A histidine, set in a helix beside a glycine, is the landmark of this site on the methylmalonic aciduria and homocystinuria type D protein from Cyanophyceae. The binder is a nanobody. Every structure and effect described here is a model's prediction, untested by experiment.

Target, possibly a single domain: MQYSIHPPTPFLLRHRDKLLPEWSCSIGSVLVMLQHSGCSLVKRTDTTEARKNQLRQNFLALADKIAACLHGSGHWADVFDPKTGLPIYSKPGILELDDVAVVCACLGYDTVQVEGCSVIVHPTWGTAVYPSVVVASADPERVQRVVNSLMVGGWVENISLRRERSEYHHSFKGCGSLIQ

Starting nanobody: EVQLVESGGGLVQPGGSLRLSCAASGVIRNFRSIGWFRQAPGKGREFVATHFLLDGEIRTNYADSVKGRFTISRDNAGNSVYLQMNSLRAEDTAVYYCLFRKNLYGRGRGHGAYWGQGTQVTVSS

Co-folded model of the target and the binder:
Amino acid sequence: MQYSIHPPTPFLLRHRDKLLPEWSCSIGSVLVMLQHSGCSLVKRTDTTEARKNQLRQNFLALADKIAACLHGSGHWADVFDPKTGLPIYSKPGILELDDVAVVCACLGYDTVQVEGCSVIVHPTWGTAVYPSVVVASADPERVQRVVNSLMVGGWVENISLRRERSEYHHSFKGCGSLIQ
Amino acid sequence: EVQLVESGGGLVQPGGSLRLSCAASGVIRNFRSIGWFRQAPGKGREFVATHFLLDGEIRTNYADSVKGRFTISRDNAGNSVYLQMNSLRAEDTAVYYCLFRKNLYGRGRGHGAYWGQGTQVTVSS
């Protein structure tokens, strides 16, 4: 499992009220989690769906501990269900979070279109990647301390120190009609 | 469907004490956290105190501004949480809200956070 911690993207800042209508504060950080699926997840089969569900449960278990620590420190935090794009610790808004868009904005990874869906192309795993997102009111350094306190034993890799594309979120990358 | 009702607010002089109560409409079994927030006029809601569950253990935390003056507690039946407020100051004037978060891990998605309606605390001579 890989993770990275970022400042909030312009999209998250702009749409916080539609994503997290019960929050009375700004998003201060984004935690991106990436799991190697062991197989490409682009095709919808019984095997790939079972793998996605297993990876979703792995994410939710870990994300709950992170959220518990942040909540216990007086911060807001929510976990976006990768299956629905909706928050699990507060009332959903009218907008569903797109985990692929968040990863592209934070890490600058490319995507491919498969059957009308965007799929992340991981630098080493290709399309065998499962993305997931946690948001918090705390800044990235505080979230990093929480993660450090929970993730002893080296089963997660911090990729926050890798060079990121600044402002990867721009609408022209995939289609000429989105260029402004 | 948990409804939370705060009570025990009021007008008190500086240095006085109040005890806030938050009663739930049902049994709070699978809580992840139960706590208190407050909102002063023109400000956002700020953290006051919480009990939260981590790795099977209940932990307690307080905002720095209230440490040593406020004490959070709950009854063993799990239906009520309390905030004992001592040595009250003018800056403690706010609407106080309780917040309950359910533990939803492994139970599917849903709303996990419930707010009470608030109770006014006014510290003035």

Numbering runs sequentially along each chain, not by an antibody scheme. The landmark is target His71, which initially meets binder Arg32 and Arg101. Binder Arg32 and Asp55 form salt bridges with target Asp64 and Lys65, respectively. Each trial is compared with the parent sequence, the best design up to that point.

## Trial 1: CDR3 arginines

Does R101I+R107A give the target a stronger partner?

Result: No, a weaker one is predicted. Binder Arg101 lies against target His71, while Arg107 has no steady contact. The variant cannot be placed reliably, so neither lost charge can be singled out. The parent sequence stays.

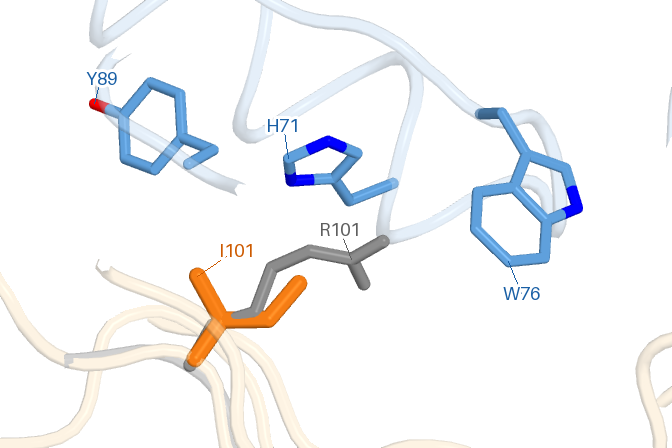
R101I overlaid on the parent's pose near target His71, Trp76 and Tyr89, with the old side chain gray, the new one orange and target residues blue. Dashes in these pictures mark polar contacts in a single prediction; the text counts only contacts that most of the models share.

## Trial 2: CDR1 and CDR3

How does binding shift, if at all, with S33L+R101I?

Result: Predicted binding shifts upward. Binder Ser33 has no steady partner, whereas Leu33 rests on target His71. Ile101 keeps the arginine's His71 contact and adds target Tyr89, and binder Thr50 gains a hydrogen bond to the target's Gly72 backbone.

Nonpolar side chains plausibly suit these two rings. Since R101I also appears in the weaker first variant, its setting seems to matter. Both edits are carried forward.

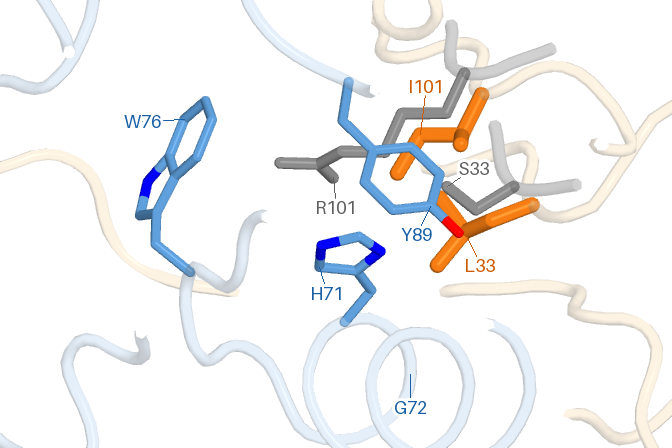
S33L and R101I with target His71, Gly72, Trp76 and Tyr89.

## Trial 3: Position 110

Up, down or flat: how does G110I affect binding?

Result: Down, in the model. Binder Gly110, in CDR3, hydrogen-bonds backbone to backbone with target Pro87 and Ile88, while Ile110 only grazes Ile88. A branched side chain probably restricts the loop shape needed for that pairing. Glycine stays.

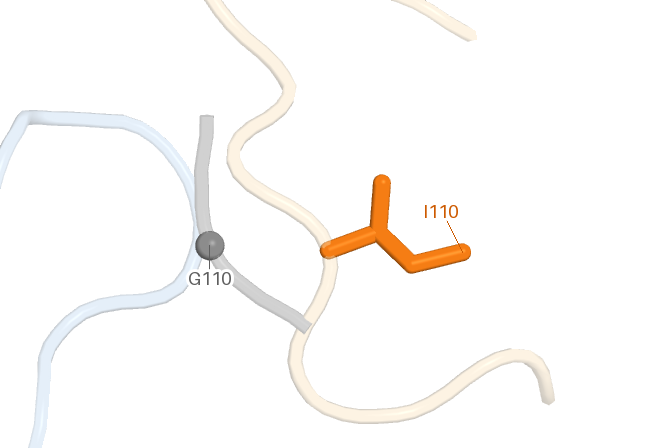
G110I, with the old binder overlaid on the new pose and no target residue near enough to draw.

## Trial 4: Position 54

Which direction does binding move with L54Q?

Result: Sharply downward, by prediction. Binder Leu54, in CDR2, nestles against target Lys65, Cys69 and Leu150, and with glutamine no dependable pose emerges. Cysteine, leucine and the hydrocarbon stem of lysine make a greasy patch, which likely offers a polar amide little in return for shedding water. Leucine stays.

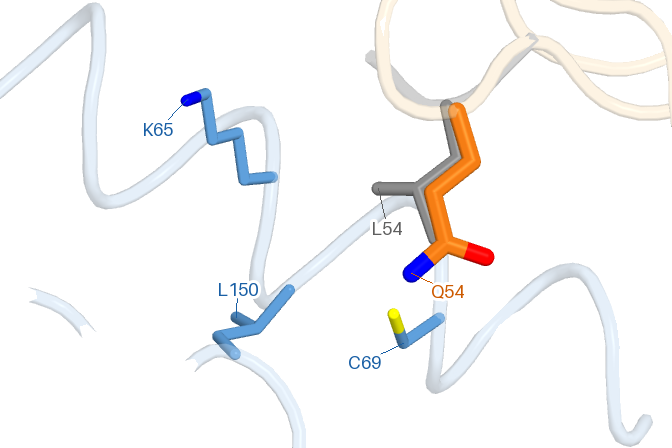
L54Q overlaid on the parent's pose beside target Lys65, Cys69 and Leu150.

## Trial 5: Positions 104 and 111

Does the L104A+H111R variant hold the target more tightly?

Result: Seemingly not; its predicted grip stays similar. In CDR3, Ala104 loses leucine's contacts with target Ile88 and Tyr89. Arg111 trades histidine's contact with target Lys91 for a salt bridge to target Glu22. Gain and loss may cancel, and neither edit is kept.

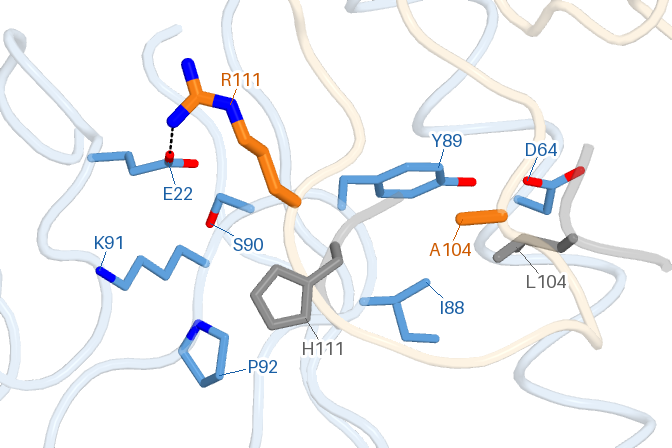
L104A and H111R with target Glu22, Ile88, Tyr89 and Lys91.

## Trial 6: CDR2 and CDR3

Is T50Y+R109L+H111F an upgrade or a downgrade?

Result: A large predicted downgrade. In the parent sequence, Thr50 hydrogen-bonds to the target's Gly72 backbone, Arg109 touches target Thr84, and His111 leans on target Lys91. The variant finds no reliable placement. Tyrosine may be too bulky so near the target's backbone, but any of the edits could be responsible. All are dropped.

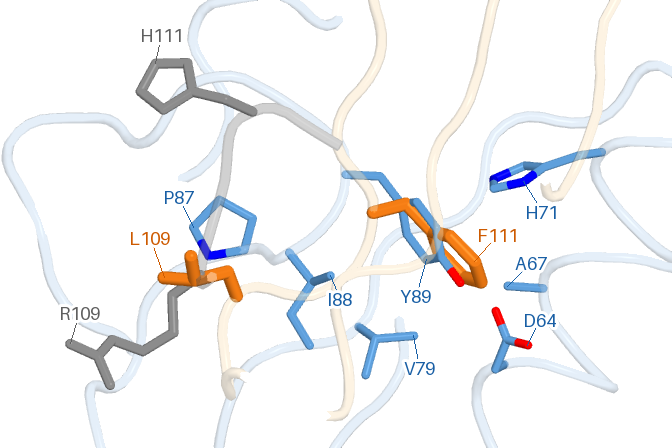
R109L and H111F overlaid on the parent's pose, with target residues including Pro87, Ile88 and Tyr89.

## Trial 7: Positions 52, 102 and 107

Does F52W+K102R+R107A make a stronger partner for the target?

Result: Yes, a stronger one is predicted. In CDR2, Trp52 keeps phenylalanine's contacts with target Ala68 and Gly72 and extends to Cys69. In CDR3, Arg102 gives up lysine's faint touch on target Tyr89, and position 107 stays out of steady contact.

Small helix residues leave room for a broad ring, so tryptophan is a plausible contributor, though it is not tested alone. All three edits are carried forward.

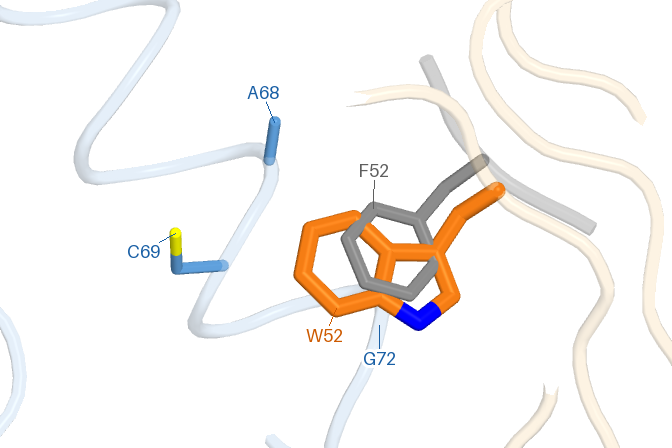
F52W against target Ala68, Cys69 and Gly72.

## Trial 8: Positions 53 and 103

How, if at all, does L53K+N103S shift binding?

Result: The modelled shift is upward. Binder position 53, in CDR2, just brushes target Ala68 as either leucine or lysine. In CDR3, Ser103 comes lightly against target Asp64, where asparagine has no steady contact.

Elsewhere, binder Arg32 gains a hydrogen bond to target His71, while binder His111 loses one to the target's Tyr89 backbone. These small changes do not clearly explain the gain. Both edits are kept.

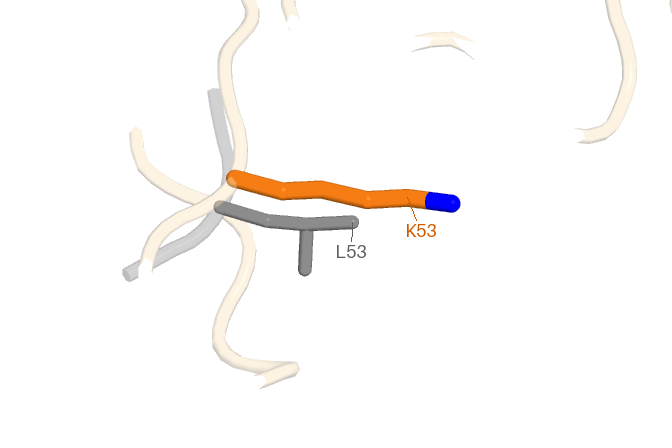
L53K, with no target residue close enough to draw.

## Trial 9: Positions 33 and 113

Does L33P+A113I send binding up, down or nowhere?

Result: Down, as computed. Binder Pro33 keeps the contact with target His71 and adds Gly72. Ile113 retains alanine's packing and backbone bond with target Tyr89 and adds Ser90.

However, binder Arg32 loses its hydrogen bond to Tyr89, and binder Gly112 loses its backbone bond to target Ile88. Rigid proline or bulky isoleucine may displace these neighbours. Neither edit is kept.

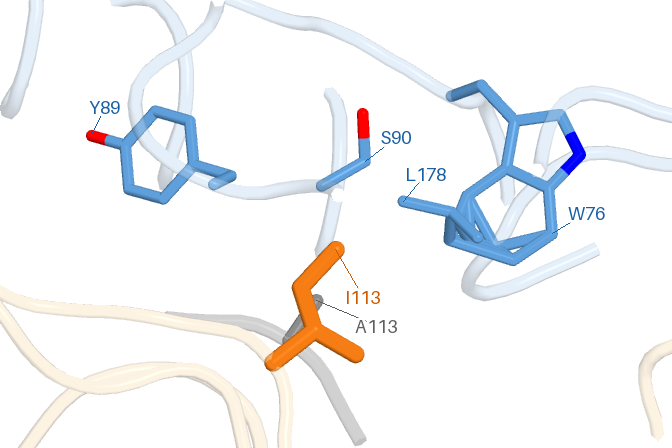
A113I with target Trp76, Tyr89 and Ser90.

## Trial 10: Position 31

Which way does binding move with F31I?

Result: Upward, by prediction. Neither side chain at this CDR1 position steadily touches the target, and binder Arg32 and Asn61 lose hydrogen bonds to the backbones of target Asp64 and Gly72, respectively. The contacts do not explain the gain; an effect on loop shape is one possibility. Ile31 joins the parent sequence.

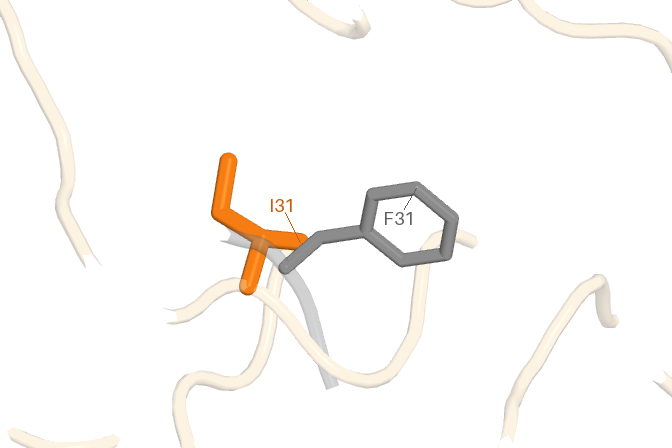
F31I, with no target residue within drawing range.

## Trial 11: Position 113

Does A113G tighten the hold on the target?

Result: Apparently not; the modelled grip is similar. Gly113 keeps the backbone bond to target Tyr89 but loses alanine's packing there, and binder Gly112 loses its own bond to Tyr89. The alanine methyl group thus seems dispensable. The parent sequence stays.

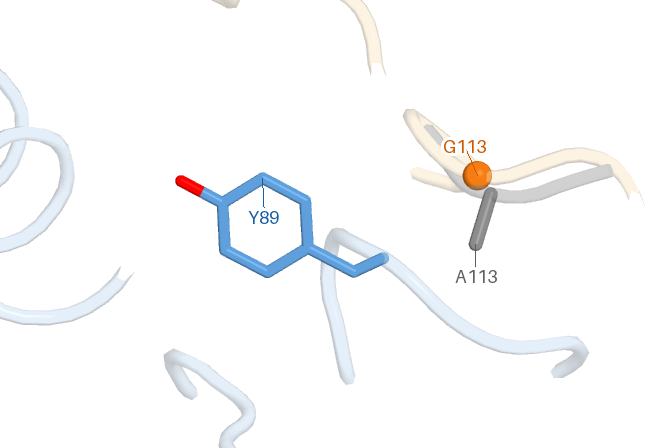
A113G beside target Tyr89.

## Trial 12: Positions 104 and 112

For binding, is L104A+G112Y an upgrade or a downgrade?

Result: A predicted downgrade. Binder Ala104 loses target Ile88, still touches Tyr89, and bonds through its backbone to target Asp64. Tyr112 lies against Ile88 and Tyr89 but gives up glycine's backbone bonds to them. Shrinking one anchor while unpairing the other may loosen CDR3. Both edits are dropped.

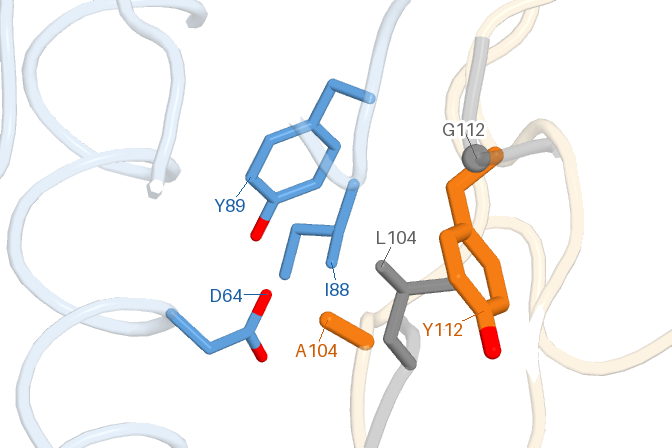
L104A and G112Y with target Asp64, Ile88 and Tyr89.

## Trial 13: Positions 52 and 104

Does the target gain a stronger partner from W52F+L104P?

Result: No, an equivalent one is expected. Binder Phe52 keeps only target Gly72, giving up Ala68 and Cys69, but binder Leu54 picks up Cys69. Pro104 preserves leucine's contacts with target Ile88 and Tyr89. Binder Asp55 loses its salt bridge, while binder Asn61 regains its hydrogen bond. Tryptophan does not appear essential in this setting, but the parent sequence stays.

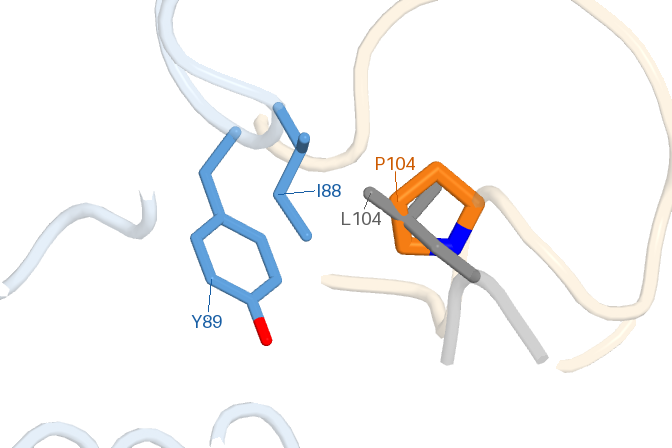
L104P against target Ile88 and Tyr89.

## Trial 14: Positions 109, 111 and 112

Is there any shift in binding with R109Y+H111R+G112Y?

Result: Essentially none is predicted. Binder position 109 has no steady contact before or after. Arg111 again leaves target Lys91 for a salt bridge with Glu22, and Tyr112 again replaces backbone bonds with packing on target Ile88 and Tyr89. The salt bridge, or the retained Leu104, may make tyrosine tolerable. None of these edits is kept.

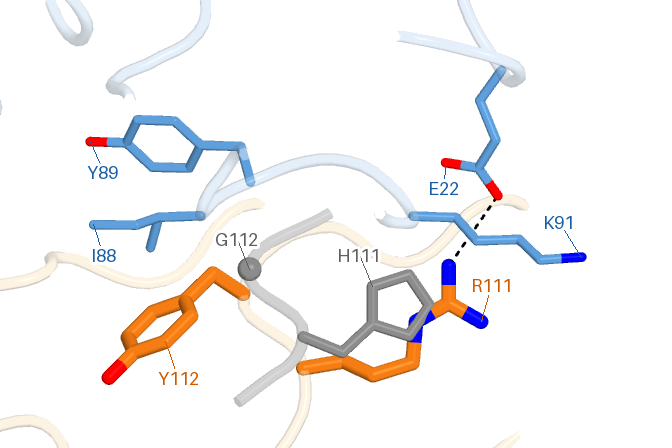
H111R and G112Y with target Glu22, Ile88, Tyr89 and Lys91.

## Trial 15: Positions 104, 106 and 112

Up, down or flat: what does L104A+G106S+G112Y do to binding?

Result: Down, in the prediction. Binder Ala104 again exchanges target Ile88 for Asp64, and Tyr112 forfeits glycine's backbone bonds. Position 106 has no steady contact either way, and binder Phe37 loses touch with target Gly74. L104A and G112Y each occur in a level variant, so their combination may be the trouble. The parent sequence stays.

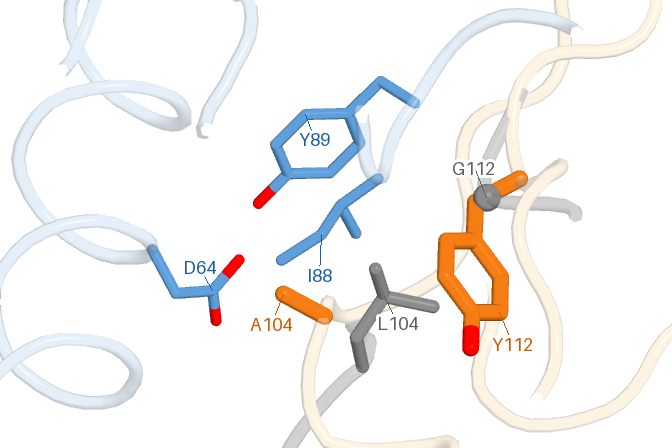
L104A and G112Y near target Asp64, Ile88 and Tyr89.

## What the target wants

The best design comes from trial 10 and carries F31I+S33L+F52W+L53K+R101I+K102R+N103S+R107A. It is predicted to bind far better than the start, with a confidently modelled interface.

Final nanobody: EVQLVESGGGLVQPGGSLRLSCAASGVIRNIRLIGWFRQAPGKGREFVATHWKLDGEIRTNYADSVKGRFTISRDNAGNSVYLQMNSLRAEDTAVYYCLFIRSLYGAGRGHGAYWGQGTQVTVSS

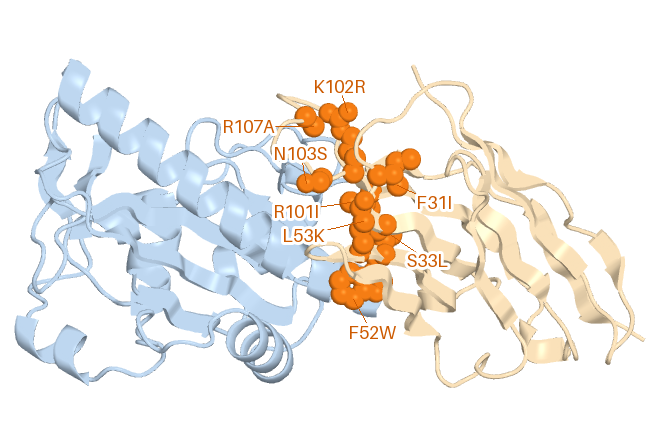
The final complex, with the target pale blue, the binder pale orange and side chains that differ from the start as orange spheres.

Along the target's helix, the predictions favor nonpolar binder side chains: Leu33 and Ile101 together at His71, an aromatic ring at position 52 over Gly72, and leucine at 54. Polar contacts border these, with binder Arg32 and Ser103 meeting target Asp64, Asp55 meeting Lys65, and Thr50 meeting the Gly72 backbone. The binder's framework covers target Ser73, Gly74 and Trp76.

At target Ile88 and Tyr89, they favor a nonpolar residue at binder position 104 and backbone pairing through small CDR3 residues: glycine at 110 and 112, and alanine or glycine at 113. Away from the target, they prefer isoleucine to phenylalanine at 31.

The predictions weigh most heavily against glutamine at 54 and the combination T50Y+R109L+H111F. They also disfavor isoleucine at 110, L33P+A113I, L104A+G112Y and, on the starting sequence, R101I+R107A.